# Varying a nanobody against a bacterial four-helix bundle

The target is a bacterial four-helix bundle protein of the ClbS/DfsB family.

Target sequence: MVLQEIIDDIHALKEDLESYERKYGVLSETFYESYINGEAPEDENWVLDWSDWAGAYKIWLRRQEQYRETIS

Starting nanobody, numbered sequentially along the chain: EVQLVESGGGLVQPGGSLRLSCAASGFTFSYYFMYWVRQAPGKGLEWVSEIDPYDGDAKYPQSVRGRFTISRDNAKNTLYLQMNSLRPEDTAVYYCAKLGLRASDSGYSRTDSVRGQGTLVTVSS

The predicted pose of the binder on its target:
Amino acid sequence: MVLQEIIDDIHALKEDLESYERKYGVLSETFYESYINGEAPEDENWVLDWSDWAGAYKIWLRRQEQYRETIS
Amino acid sequence: EVQLVESGGGLVQPGGSLRLSCAASGFTFSYYFMYWVRQAPGKGLEWVSEIDPYDGDAKYPQSVRGRFTISRDNAKNTLYLQMNSLRPEDTAVYYCAKLGLRASDSGYSRTDSVRGQGTLVTVSS
């Protein structure tokens, strides 16, 4: 990926992650630790968001790493 | 048109095994996170598994970890769920789903998530 594409993705992902954080009242890092530990959603209403939120956070981490590699 | 068709459900005894398949069409299968959810009779949806298209990393809730394995075959556009050591509480309609998250090296984008029509798994003696 070129640097501008990485930056654009980071911004789009941040917006999506913040939307989930507001909806569920938990920061993405805290959510993701529960996800990787295999904790299931307490509320059936966020089962559909669960996978989407986890995937978005994982991509965001990957883009952060790609950004660092590109500017180094 | 995005289509997901689940198959492989049926009646199985406790302790048995079953492999579900999900045939995908209408999108670049290899670019997307895929997942399984299930719905037991009279209950809400429960998340079952997710697989990352980039590295094949899979995640599971504690209720199925060690018993279920999600996998994908990009050449066949097919998602799988191998279910071992089945229990009566695994009885449910199982749905495969495509996340709206595209995770290719050609960029991040969001579209609507899509879920198939489901396949019934009944675990009973």
């Amino acid at each position: 990926m070129v640097l501008q594409e990485i930056i654009d993705d980071i911004h789009a992902l941040k917006e999506d992650l913040e939307s989930y954080e507001r909806k569920y009242g938990v920061l993405s890092e805290t959510f993701y630790e529960s996800y990787i530990n295999g904790e299931a959603p307490e509320d059936e209403n966020w089962v559909l968001d669960w996978s989407d939120w986890a995937g978005a956070y994982k991509i965001w981490l990957r883009r952060q790493e790609q950004y660092r590699e590109t500017i180094s | 048109e995005v289509q997901l068709v689940e198959s492989g459900g049926g009646l199985v005894q406790p302790g048995g095994s079953l492999r579900l398949s999900c045939a995908a069409s209408g999108f670049t299968f290899s670019y997307y996170f895929m997942y399984w959810v299930r719905q037991a009779p009279g209950k809400g949806l429960e998340w079952v598994s997710e697989i990352d298209p980039y590295d094949g990393d899979a995640k599971y809730p504690q209720s199925v970890r060690g018993r279920f394995t999600i996998s994908r075959d990009n050449a066949k556009n097919t998602l799988y769920l191998q279910m071992n050591s089945l229990r009566p509480e695994d009885t449910a309609v199982y749905y495969c789903a495509k996340l709206g998250l595209r995770a290719s090296d050609s960029g991040y984008s969001r579209t609507d998530s899509v879920r198939g029509q489901g396949t019934l798994v009944t675990v009973s003696s």

All structures and binding effects described here are computed predictions, and none has been measured in an experiment.

Variant 1. Two substitutions go into the binder's CDR3 loop: leucine 101 to serine and glycine 107 to asparagine. Leu101 rests against target Asp52, Gly55 and Ala56, while Gly107 only grazes the target. The resulting nanobody is predicted to bind more loosely than the starting design, which remains the baseline until a variant beats it. Neither new residue makes much contact, so the lost packing at 101 is a plausible cause, though either substitution could contribute.

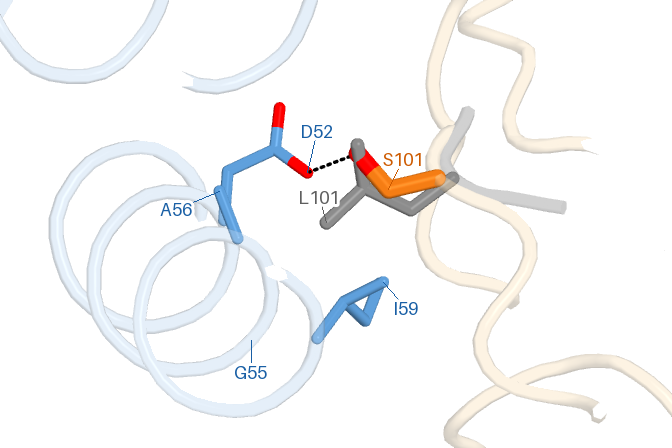
Leucine 101 to serine, with the old side chain in gray, the new one in orange, and target Asp52, Gly55, Ala56 and Ile59 in blue. These views use one predicted model apiece and draw its polar contacts as dashes; some don't hold up in repeat predictions, and the text doesn't count them.

Variant 2. Changing leucine 99 to asparagine replaces a CDR3 side chain that lies against target Ser51. The predicted effect on binding is neutral, and the baseline stands. Asn99 hydrogen-bonds to target Ser51 and Asp52, while binder Asp55 loses its salt bridge to target Lys58. The new bonds may do little more than repay the cost of taking a polar group out of water.

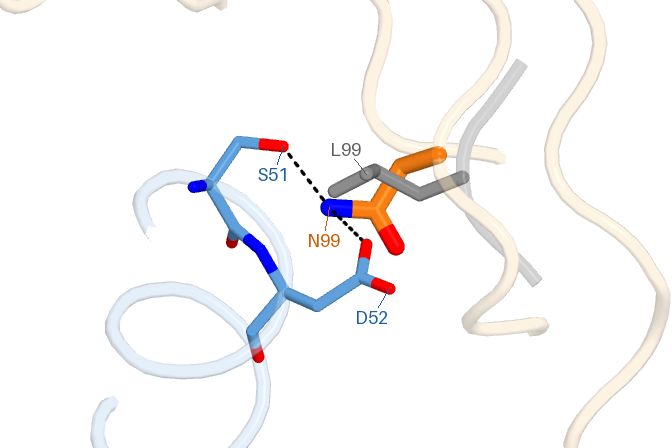
Leucine 99 to asparagine, beside target Ser51 and Asp52.

Variant 3. This variant changes leucine 101 to phenylalanine and aspartate 105 to serine. Leu101 covers target Asp52, Gly55 and Ala56, and Asp105 brushes target Met1 and Gln66. The pair renders the nanobody a stronger binder in the model, and it becomes the baseline. Phe101 lies across target Asp52, Gly55 and Ile59, while Ser105 hardly engages. The broad ring probably fits this helix face well, since glycine leaves the target's backbone exposed.

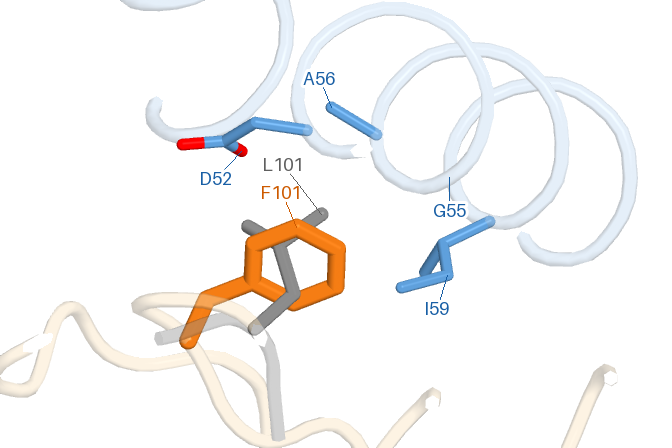
Leucine 101 to phenylalanine, with target Asp52, Gly55, Ala56 and Ile59.

Variant 4. Changing serine 105 to aspartate restores the original residue where the serine only skims target Met1. Computed affinity is on par with the baseline, so Ser105 stays. Asp105 now forms a salt bridge with target Arg63, to no evident benefit. This points to Phe101 as the source of the previous gain.

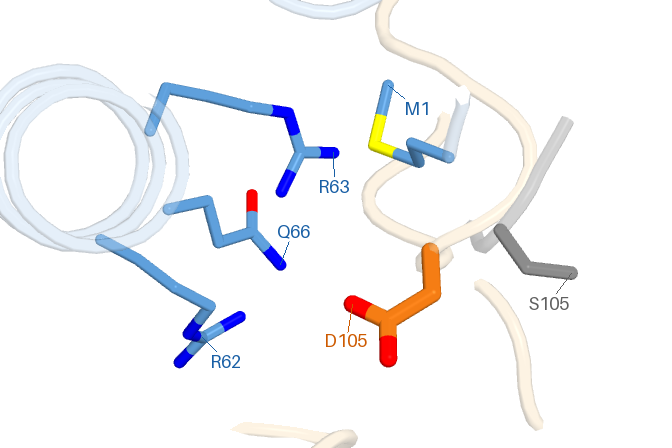
Serine 105 to aspartate, near target Met1, Arg62, Arg63 and Gln66.

Variant 5. The substitutions are phenylalanine 33 to tryptophan in CDR1 and aspartate 57 to serine in CDR2. Phe33 sits on target Gly55 and Ile59, and Asp57 forms a salt bridge with target Lys58. The result is predicted to be a far looser binder than the baseline. Trp33 meets target Gly55 and Lys58 but leaves Ile59, Ser57 cannot keep the bridge, and binder Asp52 loses its own to target Arg62. Extra bulk and lost charge may both matter.

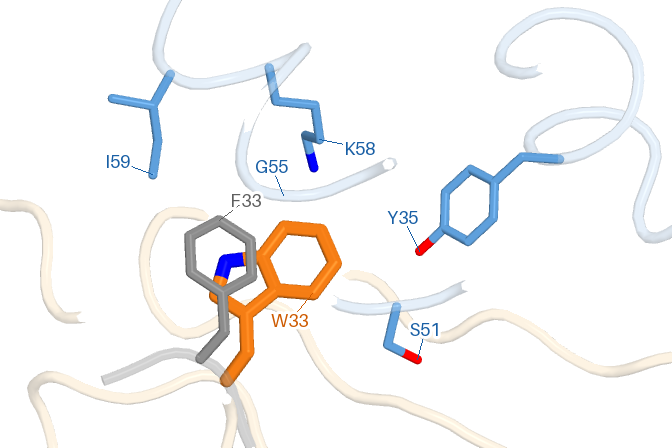
Phenylalanine 33 to tryptophan, among target Tyr35, Ser51, Gly55, Lys58 and Ile59.

Variant 6. In CDR2, aspartate 55 to glutamate is combined with aspartate 57 to phenylalanine. Both aspartates pair with target Lys58. The predicted effect on binding is severely detrimental. The model cannot place this binder reliably, so there are no new contacts to read. Lengthening one acid and swapping another for a ring presumably disrupts the charged cluster around the lysine.

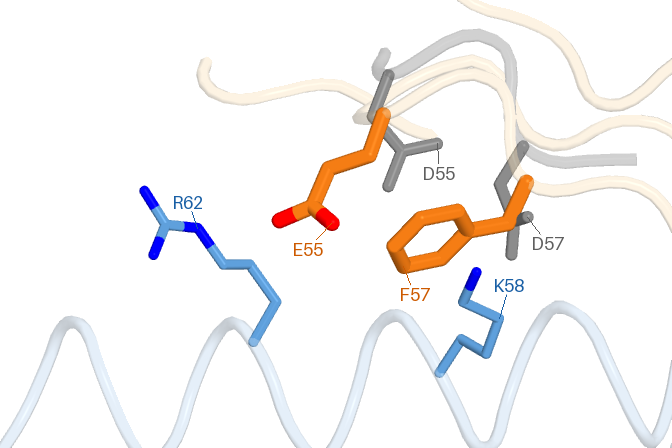
Aspartate 55 to glutamate and aspartate 57 to phenylalanine, with target Lys58 and Arg62.

Variant 7. Here leucine 99 to asparagine accompanies phenylalanine 101 to tyrosine. Leu99 touches target Ser51 and Asp52, and Phe101 touches target Asp52, Gly55 and Ile59. Together the substitutions weaken predicted binding. Asn99 again bonds to target Ser51, while Tyr101 turns from target Gly55 and Ile59 toward Leu13 and hydrogen-bonds to Asp16. Asn99 was neutral on an earlier baseline, so the likelier cause is the hydroxyl drawing the ring out of place.

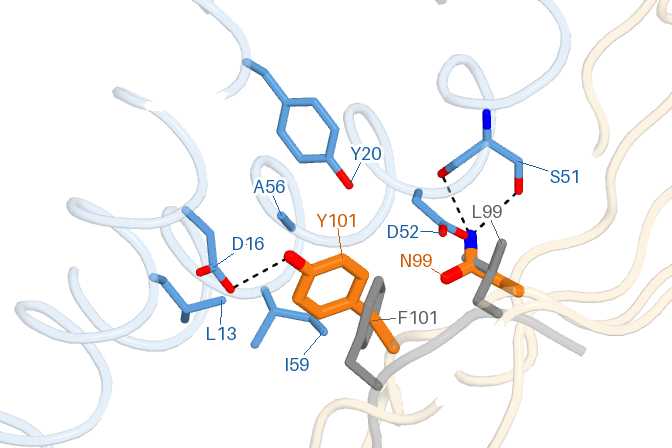
Phenylalanine 101 to tyrosine and leucine 99 to asparagine, with target residues including Leu13, Asp16, Ser51 and Asp52.

Variant 8. Changing tyrosine 54 to glutamate replaces a CDR2 ring that leans on target Arg62. In silico, affinity improves over the baseline, and Glu54 is carried forward. The glutamate keeps the contact with Arg62 and adds a salt bridge. Another acid appears to suit the positive patch formed by target Lys58 and Arg62.

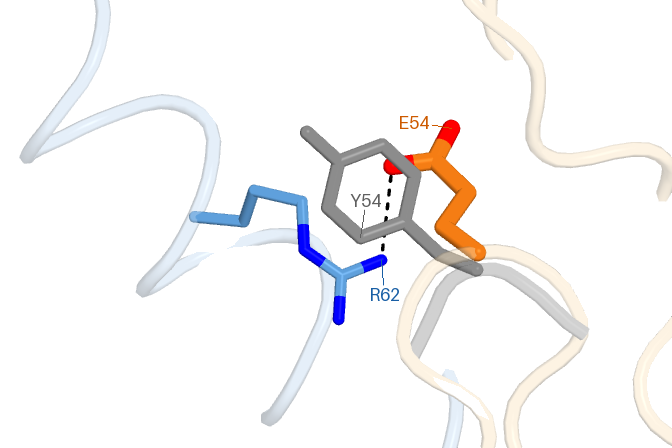
Tyrosine 54 to glutamate, beside target Arg62.

Variant 9. The single substitution is glycine 107 to alanine, at a CDR3 position in faint contact with target Met1, Asp9 and Arg63. This nanobody is expected to bind more loosely than the baseline. Ala107 gains no real contact, and a backbone hydrogen bond to target Arg63 moves from binder Ser104 to Ala103. That shift suggests the loop needs glycine's small size or backbone freedom.

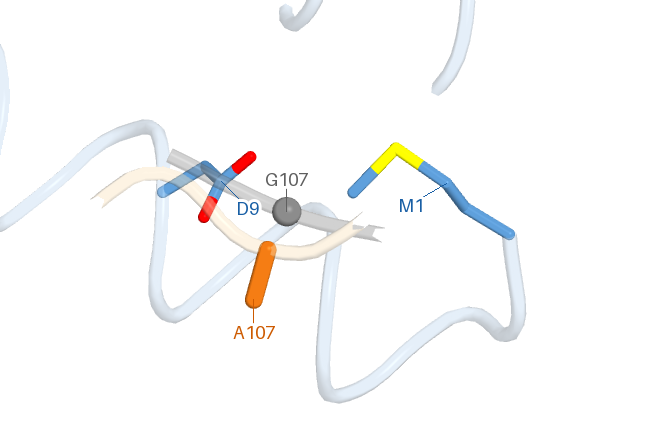
Glycine 107 to alanine, near target Met1 and Asp9.

Variant 10. Changing the binder's aspartate 52 to leucine replaces a CDR2 acid that bridges to both target Lys58 and Arg62. The modelled effect on binding is strongly unfavorable. No dependable bound arrangement emerges. Leucine is roughly similar in shape but uncharged, which suggests that the charge here anchors the interface.

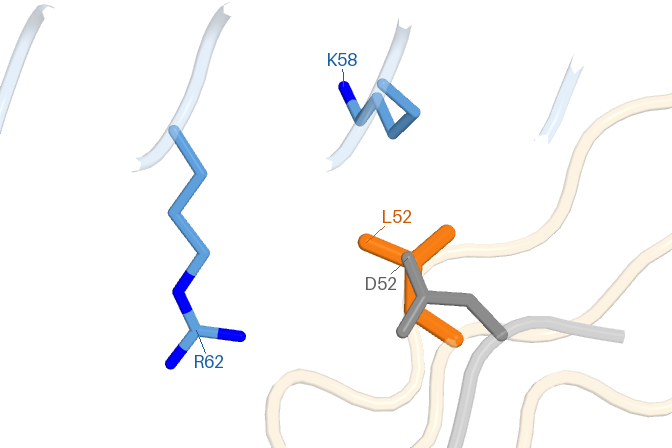
Binder aspartate 52 to leucine, with target Lys58 and Arg62.

Variant 11. This variant joins aspartate 55 to asparagine with glycine 100 to lysine. Asp55 pairs with target Lys58 and Arg62, while Gly100 in CDR3 just reaches target Asp52. The two render the binder much weaker in prediction. Asn55 loses both salt bridges. Lys100 bonds to target Tyr20 and Asp52, but binder Phe101 slides off target Gly55, so both lost charge and crowding are plausible causes.

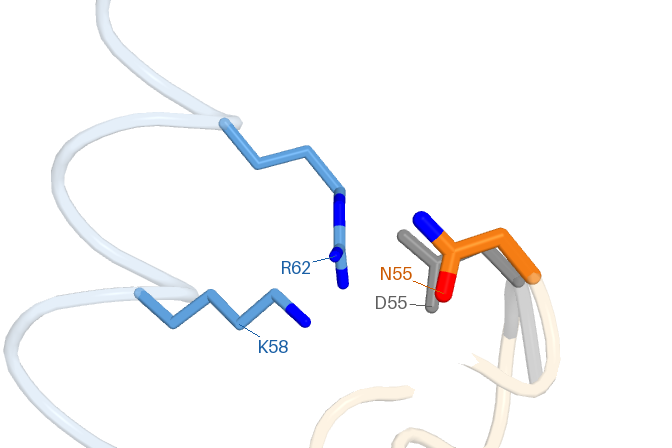
Aspartate 55 to asparagine, with target Lys58 and Arg62.

Variant 12. Two acids enter CDR3 through leucine 99 to aspartate and serine 105 to aspartate. Leu99 lies against target Ser51 and Asp52, and Ser105 grazes target Met1. Computed affinity declines sharply relative to the baseline. Asp99 sits close to the like charge of target Asp52, and binder Phe101 again leaves target Gly55. Since Asp105 was harmless earlier, repulsion at 99 is the probable cause.

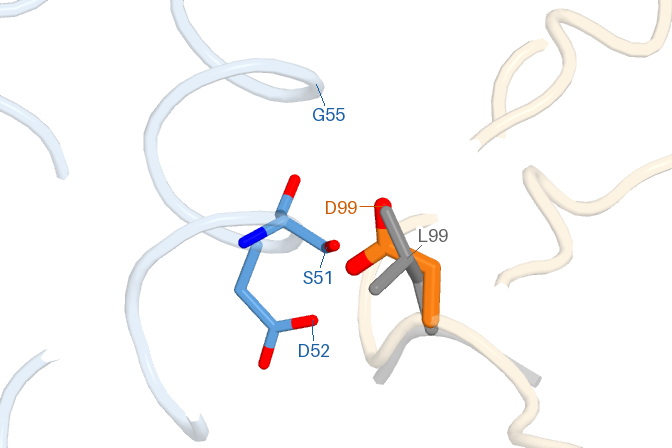
Leucine 99 to aspartate, with target Ser51, Asp52 and Gly55.

Variant 13. The substitutions are phenylalanine 101 to leucine and glycine 107 to arginine. Phe101 now covers target Asp52, Gly55 and Ala56, and Gly107 makes only glancing contact. The predicted result is a much looser binder than the baseline. Leu101 keeps those contacts and Arg107 gains a salt bridge to target Asp9, so the new contacts do not explain the drop. Earlier variants suggest that giving up the ring and the glycine each carries a cost.

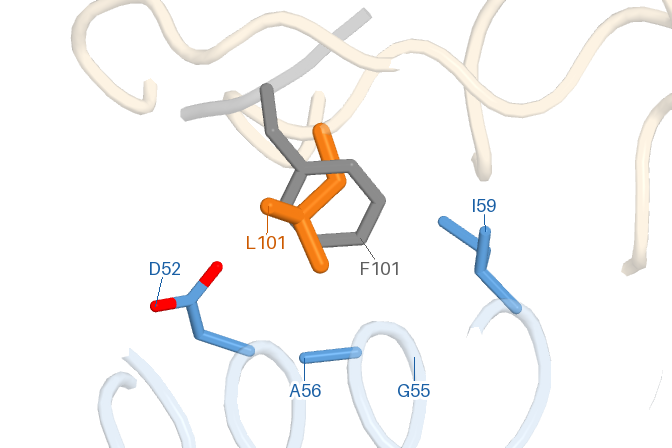
Phenylalanine 101 to leucine, with target Asp52, Gly55, Ala56 and Ile59.

Variant 14. In CDR3, glycine 107 to threonine comes with arginine 110 to lysine. Gly107 scarcely meets the target, whereas Arg110 bridges target Asp16 and Asp52. The effect on predicted binding is very harmful. Thr107 holds no stable contact, and Lys110 keeps neither bridge despite its charge. Lysine may be unable to span two acids as arginine does, and losing the glycine may distort the loop.

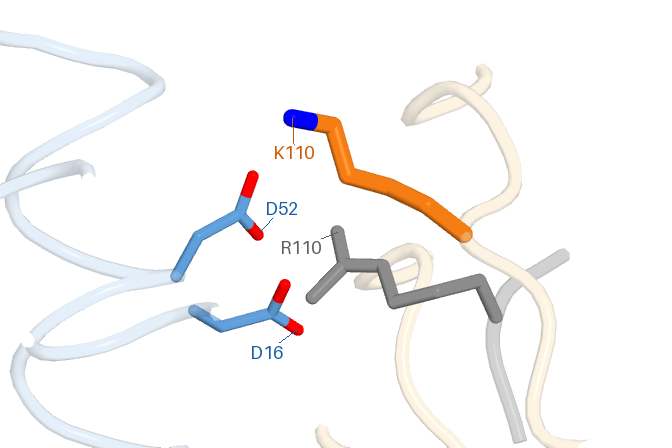
Arginine 110 to lysine, with target Asp16 and Asp52.

Variant 15. Here leucine 99 to alanine is paired with phenylalanine 101 to proline. Between them, the old side chains cover target Ser51, Asp52, Gly55 and Ala56. The pair strengthens modelled binding, and both join the baseline. Ala99 makes little contact, but Pro101 covers the same residues as the phenylalanine. Binder Gly100 gains a backbone hydrogen bond to target Asp52 as binder Arg110 loses its bridge there. Proline may stiffen the loop in a close-fitting shape, though the credit cannot be divided between the two substitutions.

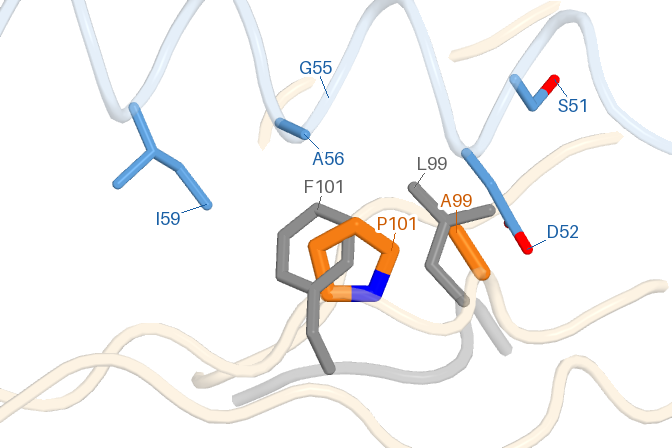
Phenylalanine 101 to proline and leucine 99 to alanine, with target Ser51, Asp52, Gly55, Ala56 and Ile59.

Variant 16. CDR2 receives glutamate 50 to histidine and aspartate 55 to glutamine. Glu50 hydrogen-bonds to target Tyr35 and touches Ser51, and Asp55 pairs with target Lys58 and Arg62. In silico, affinity falls below the baseline. His50 preserves the glutamate's contacts, but Gln55 disengages and binder Asp52 loses its bridge to Arg62. The weakened acidic cluster is the likelier explanation.

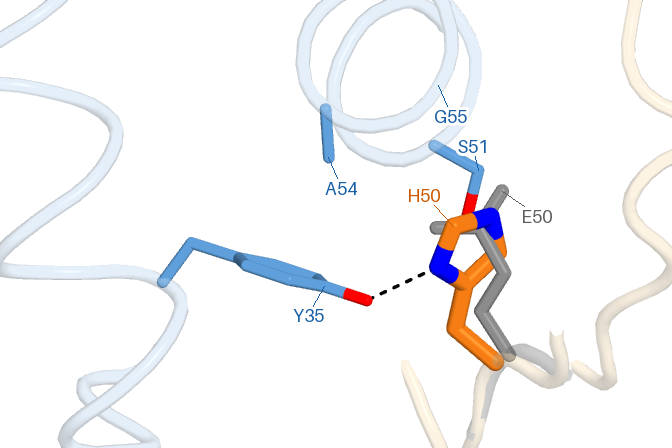
Glutamate 50 to histidine, with target Tyr35, Ser51, Ala54 and Gly55.

Variant 17. The substitution is tyrosine 108 to arginine. This CDR3 tyrosine nestles among target Asp9, Ala12, Leu13, Asp16 and Ile59, with hydrogen bonds to both acids. The resulting nanobody is predicted to bind far more loosely than the baseline. Arg108 finds no lasting contact despite the nearby negative charges, suggesting that this site depends on the fit of the ring and its hydroxyl.

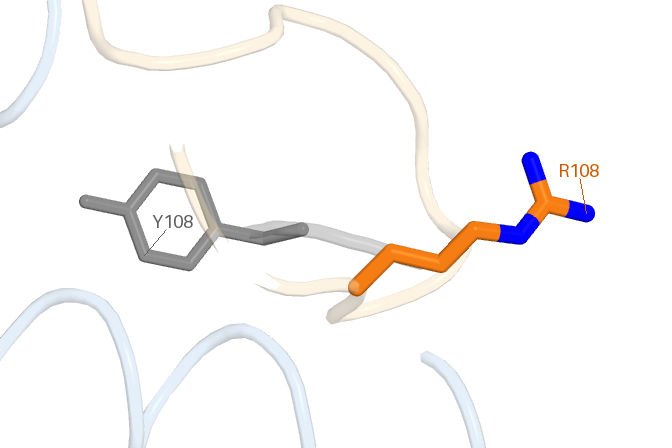
Tyrosine 108 to arginine, with the old binder laid onto the new pose and no target residue close enough to draw.

Variant 18. This variant changes arginine 110 to tyrosine and serine 113 to threonine. In the current baseline, Arg110 only brushes target Asp16 and Tyr20, and Ser113 grazes target Asp52. The computed effect on binding is strongly detrimental. Tyr110 gains hydrogen bonds to target Tyr20 and Asp52 while Thr113 changes little, so the contacts do not account for it. Arginine's longer-range attraction to the target's acids may be what is missing.

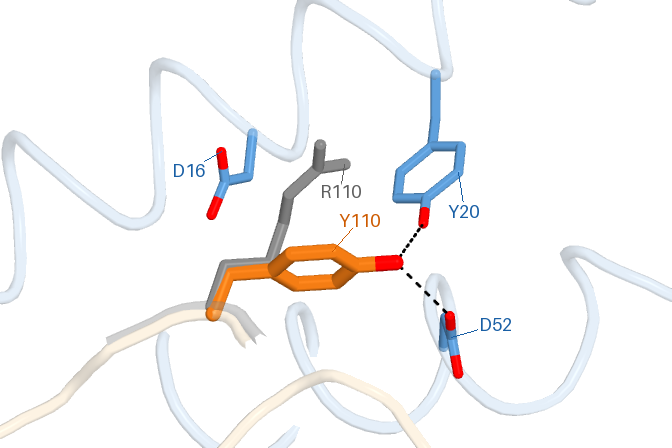
Arginine 110 to tyrosine, with target Asp16, Tyr20 and Asp52.

The best design overall is variant 15, which has a confidently modelled interface and is predicted to bind far better than the start. Its net substitutions are tyrosine 54 to glutamate, leucine 99 to alanine, leucine 101 to proline and aspartate 105 to serine.

Final sequence: EVQLVESGGGLVQPGGSLRLSCAASGFTFSYYFMYWVRQAPGKGLEWVSEIDPEDGDAKYPQSVRGRFTISRDNAKNTLYLQMNSLRPEDTAVYYCAKAGPRASSSGYSRTDSVRGQGTLVTVSS

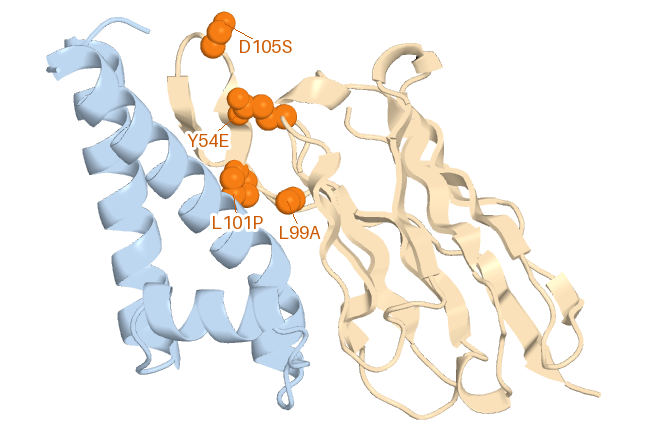
The final complex, with the target in pale blue, the binder in pale orange and the side chains that differ from the start as orange spheres.

Against this target, the predictions favor an acidic CDR2, with binder Asp52, Glu54, Asp55 and Asp57 gathered around target Lys58 and Arg62. Every variant that removes one of these charges fares worse, although only Asp52 is removed on its own. The predictions also favor nonpolar cover over target Gly55, Ala56 and Ile59, supplied by binder Phe33 and by phenylalanine at 101 or, better, proline at 101 together with alanine at 99. Binder Tyr108 fills the site by target Leu13 and Asp16, and framework Trp47, never varied, rests against target Tyr35, Pro41 and Trp50.

Glycine at binder position 107 appears worth keeping despite its light contact, as does arginine at 110, though that evidence comes only from paired substitutions. Position 105 accepts serine or aspartate. The predictions argue against arginine at 108 and, less directly, against an acid at 99, serine or tyrosine at 101, and added bulk at 33 or 100. A new hydrogen bond or salt bridge is not enough in itself, and the favored designs keep both the charge pairing and the close fit of CDR3.